Researcher: The target is an HPt domain-containing protein from Gammaproteobacteria: MIDKQKFQEIKEIMGDGFDDFIKLFLQELQADIDILQHTADFDIIHLKAHSQKSSCLLMGAIELADIFLHIEQLAKDKKNVVKLIDKLPVLLKKISQIL

The starting binder is a nanobody, numbered sequentially: EVQLVESGGGLVQPGGSLRLSCAASGGTSSDFFWGWFRQAPGKEREFVAAILIRSGGAAYADSVKGRFTISADNSKNTAYLQMNSLKPEDTAVYYCAKDFLAPNVDWGQGTLVTVSS

Predicted structure:
């Protein structure tokens, strides 16, 4: 789920810079998802999930933030994260269409 | 608490250039992005530029695209704003911020840029 009120607040802060800023956020998110899909290093997974959880919360991408939180928790315990990581591309596509 | 100190402002003729600096100290703020904002007399503070710390990707307000460049030196915890082809309408106090989408932004004192003949 996207917090539409938060997105409107960001748009008001950034004015006509909003579209470019959102593209940068989505590009970094896509790049991290690609890394997560191709790494077995739990320290990298933990670091990327922690970082993207924080970014997604700031941007109001609450559903993505929740998945990254669970990935972060599982990676810290070196547990399997594949099913959660596999959800990320679908959610990114959904958020990209709303924007 | 993060403290931000802007510098590099001054008086410049139209068409001139200035380079602003923003040094951060203290605190444990998130390392997502830097921003530059400006406030002209009698107006509200407006967005100028942002840079994502990890990628170096930058976004700009339309009014400054092609003339201003934001950059950062993460080892010095410092952001920069290179301002070229300055116009009188760029006259303002310029402020930097880190993670300016967070609830409690730490603003500095700002640095005055005056563009006048």

Modeller: All structures and outcomes here are computed predictions, not experimental measurements.

Researcher: In the binder's CDR3, L101 touches target I10 and F21, and its backbone hydrogen-bonds to target K6. Is L101F tighter, looser or the same?

Modeller: Predicted tighter, so it becomes the template. The ring keeps those contacts and adds target I13, M14 and M59, probably covering this hydrophobic patch more fully.

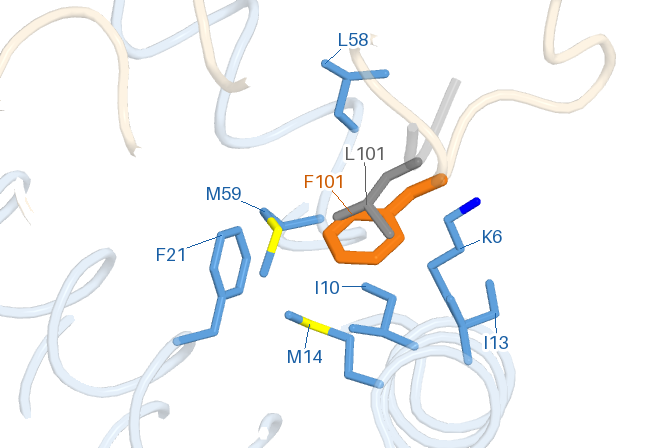
L101F beside target I10, I13, M14, F21 and M59, with the old side chain gray, the new orange and target residues blue. Throughout, dashed lines are the polar contacts of just the one model drawn; the text counts only contacts that most of the models share.

Researcher: F33, in CDR1, touches target F21. With F33Y/F101L, which also returns leucine to that patch, does binding go down?

Modeller: Yes, predicted binding goes down. Y33 adds target L58, but L101 gives up target I13, M14 and M59. That loss may explain it; tyrosine's own effect is unclear.

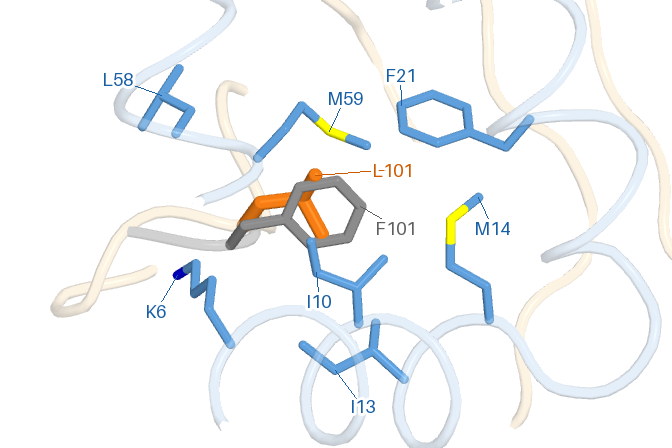
F101L beside target I10, I13, M14, F21 and M59.

Researcher: L52, in CDR2, lies against target F21, L24 and E28. Which way, if any, would L52F move binding?

Modeller: Upward, in the prediction, and this mutant becomes the template. F52 also reaches target F25, suggesting favorable aromatic packing, while binder R54 gains a salt bridge to target D32.

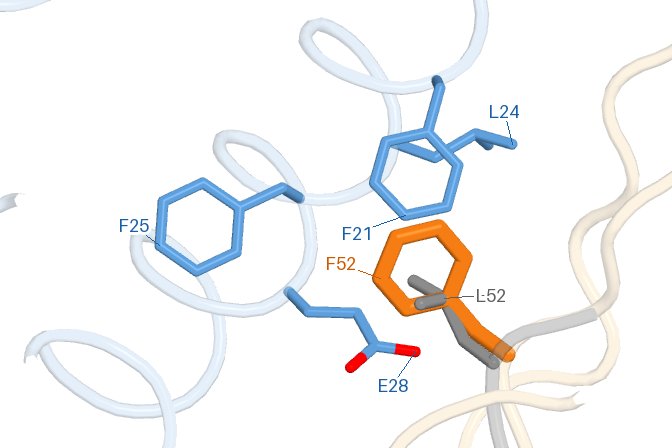
L52F beside target F21, L24, F25 and E28.

Researcher: CDR1's F32 rests on target S54 and S55. Would skipping F32L mean missing a better binder?

Modeller: No, predicted binding declines. Leucine adds target L58, but binder F33 loses target M59, and binder S55 loses its backbone hydrogen bond to target E28. These indirect losses may outweigh the gain.

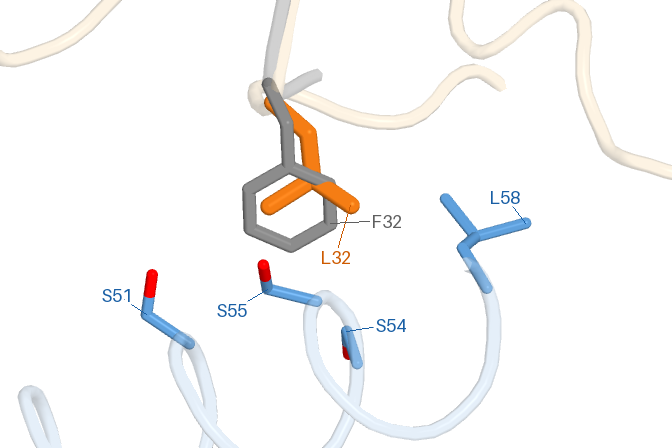
F32L beside target S54, S55 and L58.

Researcher: Binder F52 meets target F21, L24, F25 and E28. How does predicted affinity respond to F52Y?

Modeller: Predicted affinity falls. Tyrosine keeps the packing and hydrogen-bonds to target F21's backbone, but binder S55 loses its backbone bond to target E28. The new bond may not repay stripping water from the hydroxyl.

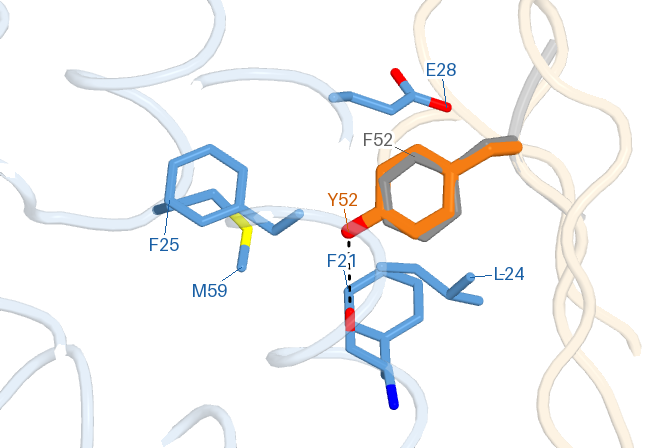
F52Y beside target F21, L24, F25 and E28.

Researcher: Binder F33 and F101 now both touch target F21, L58 and M59, with F101 also covering target I10, I13 and M14. Might F33A/F101M bind more poorly?

Modeller: No, better binding is expected, and both changes enter the template. A33 keeps only target F21, and M101 releases target I13 and M14, but binder F32 gains target F25, L58 and M59. Less bulk may let F32 settle in, though neither change can be credited alone.

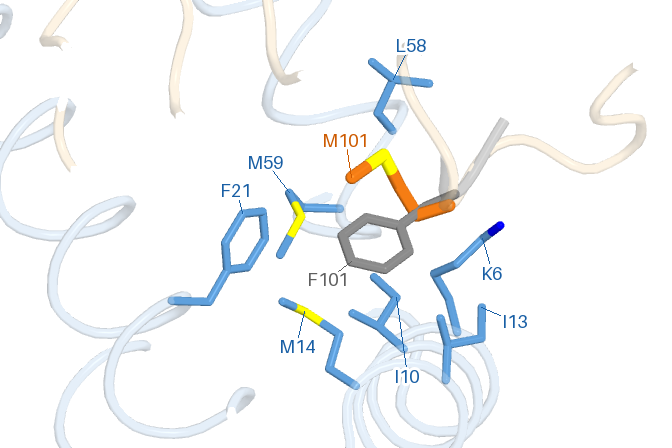
F101M beside target I10, F21, L58 and M59.

Researcher: CDR1's S30 grazes target L58, and CDR3's F100 covers target I13, M14 and F21. What is the verdict on S30Q/F100E?

Modeller: Looser, by prediction. Q30 meets target S54 and L58, while E100 trades its hydrophobic contacts for a salt bridge to target K6, which loses its bond to binder M101. Losing the ring is a plausible cause, though not isolated.

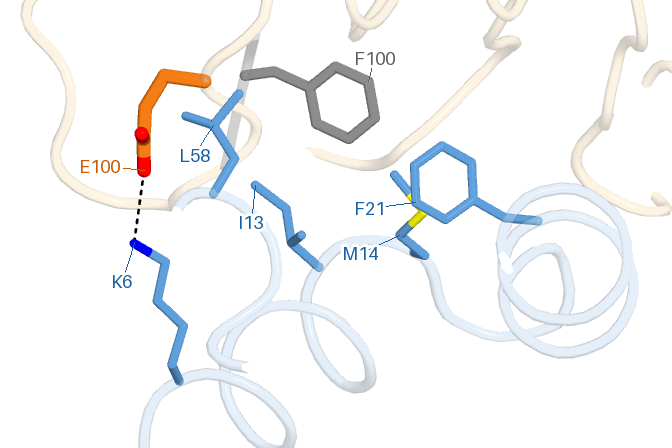
F100E beside target K6, I13, M14 and F21.

Researcher: Binder F52 now sits against target F21, L24 and F25. Does binding drop with F52W?

Modeller: Yes, predicted binding drops sharply. Tryptophan adds target M59 and a hydrogen bond to target F21's backbone, but binder F32 loses target F25 and M59. The larger ring probably crowds its neighbor out.

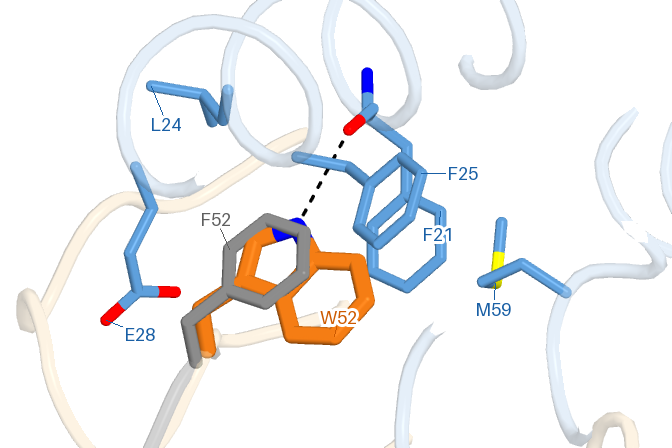
F52W beside target F21, L24, F25 and M59.

Researcher: CDR2's G57 only brushes target L24. In what direction would G57S move binding?

Modeller: Predicted binding stays about level, so the template keeps glycine. Serine rests against target L24, apparently too small a gain to matter.

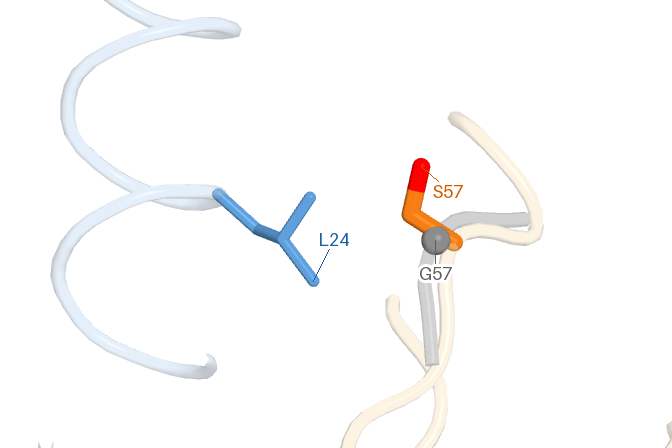
G57S beside target L24.

Researcher: CDR3's D99 contacts target L58. If I leave out D99L, do I miss a better binder?

Modeller: No, predicted binding declines steeply. The mutant cannot be placed reliably on the target, so contacts offer no explanation. Aspartate might support the loop's shape.

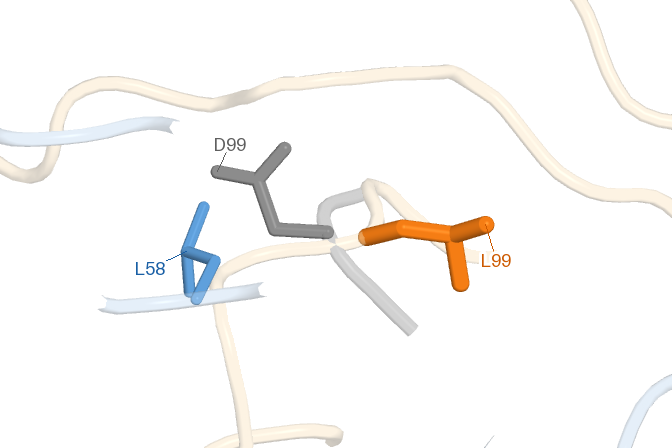
D99L laid onto the template's pose, beside target L58.

Researcher: Binder S30 skims target L58, while binder F100 lies across target I13, M14 and F21. Describe the effect of S30D/F100I.

Modeller: Predicted affinity falls a long way. D30 contacts target L58, but I100 keeps only target F21. Binder D99 and M101 also lose target L58 and M59, respectively. Reduced hydrophobic coverage probably hurts, and the added charge may contribute.

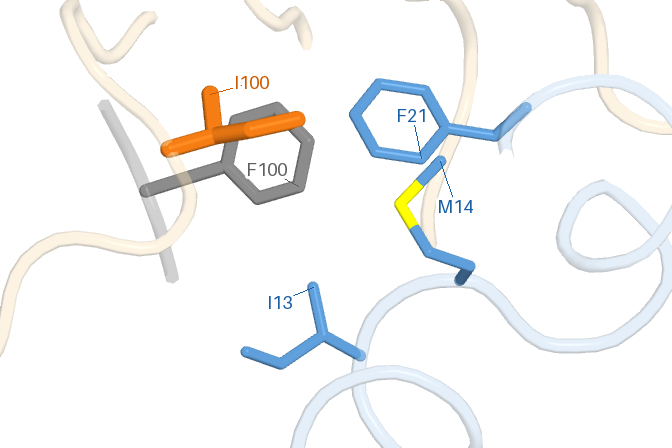
F100I beside target I13, M14 and F21.

Researcher: CDR2's A50 touches target F21. Might A50F weaken binding?

Modeller: Yes, poorer binding is expected. The ring adds target M14, D20 and L24, but binder A33 and A59 lose target F21, and framework K65 loses its salt bridge to target D20. The bulk seems to displace its neighbors.

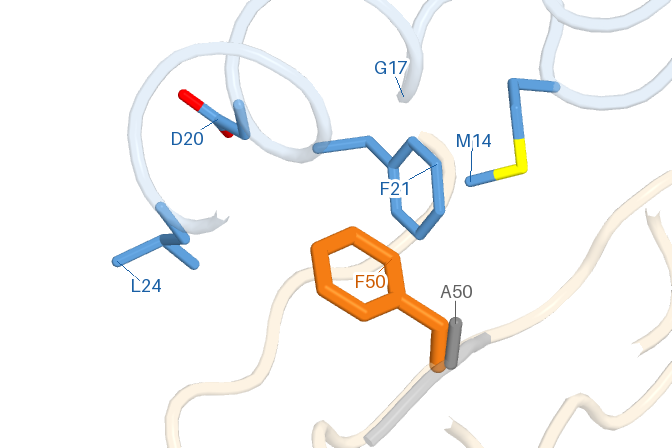
A50F beside target M14, D20, F21 and L24.

Researcher: Binder A33 and F52 share target F21, with F52 also on target L24 and F25. Is A33E/F52Y tighter, looser or the same?

Modeller: Predicted much looser, with no dependable bound structure. F52Y is already unfavorable alone in an earlier template, and a charge facing hydrophobic surface plausibly adds to the cost.

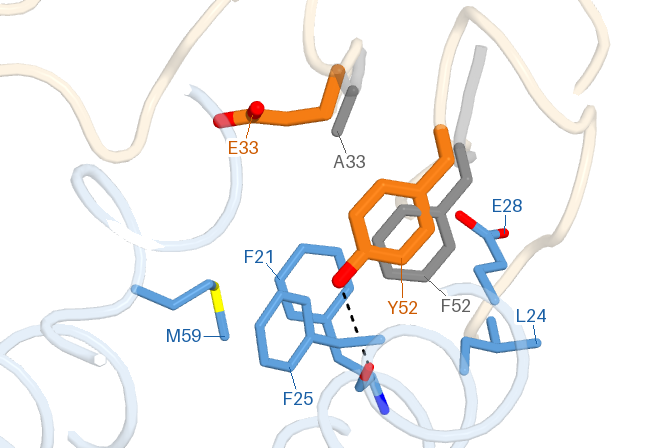
A33E/F52Y with target F21, L24, F25 and M59.

Researcher: CDR3's A102 hardly reaches target L58. Does binding go down after A102S?

Modeller: No, it stays roughly level in the prediction, and the template is unchanged. Serine is equally peripheral, which probably explains the tolerance.

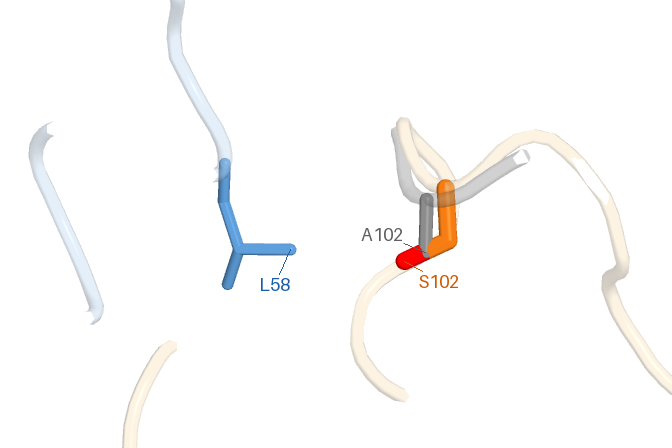
A102S beside target L58.

Researcher: Binder A33 touches just target F21. Which way would A33R take binding?

Modeller: Far downward, as modelled. Arginine keeps that contact and hydrogen-bonds to target S55, but binder R54 switches from that serine to target S51, and binder F32 loses target F25 and M59. A long, charged side chain likely disrupts the packing here.

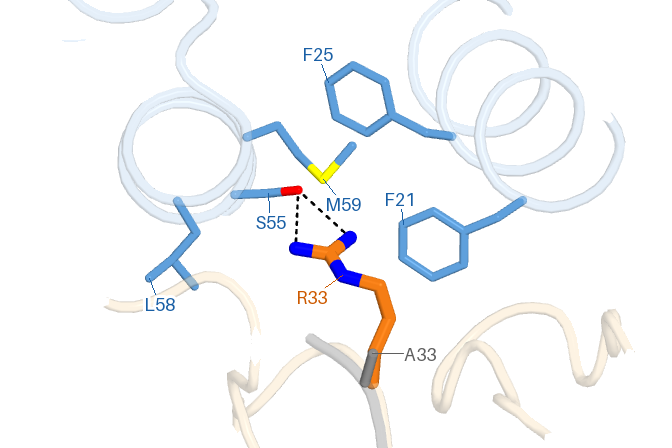
A33R beside target F21, F25, S55 and M59.

Researcher: Binder S30 lies at the edge of target L58, and binder F52 contacts target F21, L24 and F25. Would dropping S30I/F52L cost me a better binder?

Modeller: No, predicted binding is about the same, so the template stands. L52 loses target F25, while I30 meets target S54 and L58, and binder S55 regains its backbone bond to target E28. Gains and losses may cancel.

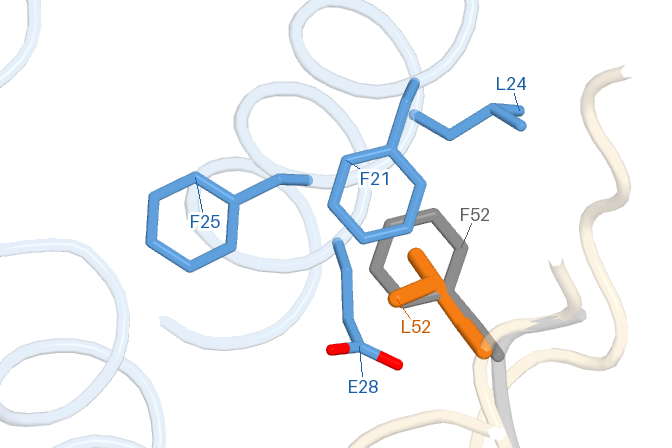
F52L beside target F21, L24, F25 and E28.

Researcher: Binder M101 nestles against target I10, F21, L58 and M59. Might M101Y bind more poorly?

Modeller: Yes, much poorer binding is expected. Tyrosine loses only target M59, which hardly explains so large a drop. Since phenylalanine is favorable here in an earlier template, the hydroxyl may be at fault, or the repacked site may no longer suit a ring.

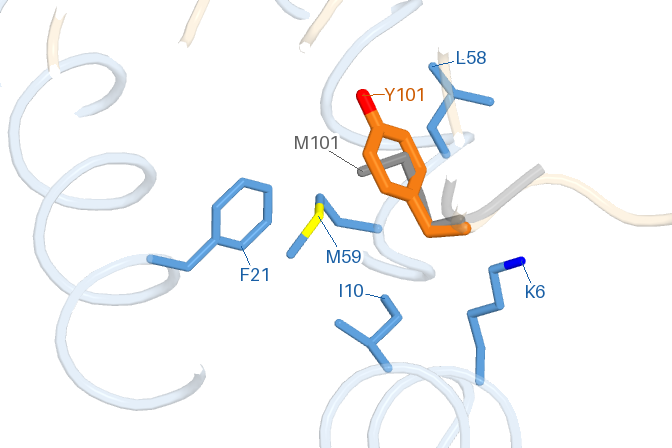
M101Y beside target I10, F21, L58 and M59.

Researcher: Which design is best overall?

Modeller: The template carrying F33A/L52F/L101M, predicted to bind far better than the start, with a confidently modelled interface: EVQLVESGGGLVQPGGSLRLSCAASGGTSSDFAWGWFRQAPGKEREFVAAIFIRSGGAAYADSVKGRFTISADNSKNTAYLQMNSLKPEDTAVYYCAKDFMAPNVDWGQGTLVTVSS

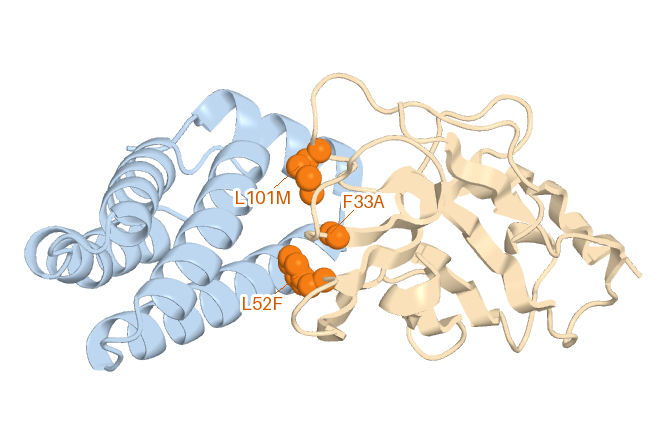
The final complex, with the target pale blue, the binder pale orange and the side chains changed by F33A/L52F/L101M as orange spheres.

Researcher: What does this target want from a binder?

Modeller: The predictions favor hydrophobic coverage of the helical surface around target F21. Binder F32 covers target F25, L58 and M59; binder F52 covers target F21, L24 and F25; and binder F100, with framework F37 and F47, covers target I13 and M14. Flexible methionine at binder position 101 works alongside alanine at 33, and alanine also suits 50. Leucine can serve at 52 when paired with I30.

Around that core, the favored design keeps binder D99, salt bridges from binder R54 and K65 to target E28 and D20, and M101's backbone bond to target K6. In the binder, the predictions argue against tyrosine at 52 or 101, tryptophan at 52, a ring at 50, charge at 33, leucine at 32 or 99, and probably replacing F100. A new hydrogen bond or salt bridge appears to be a poor trade for the hydrophobic packing it displaces.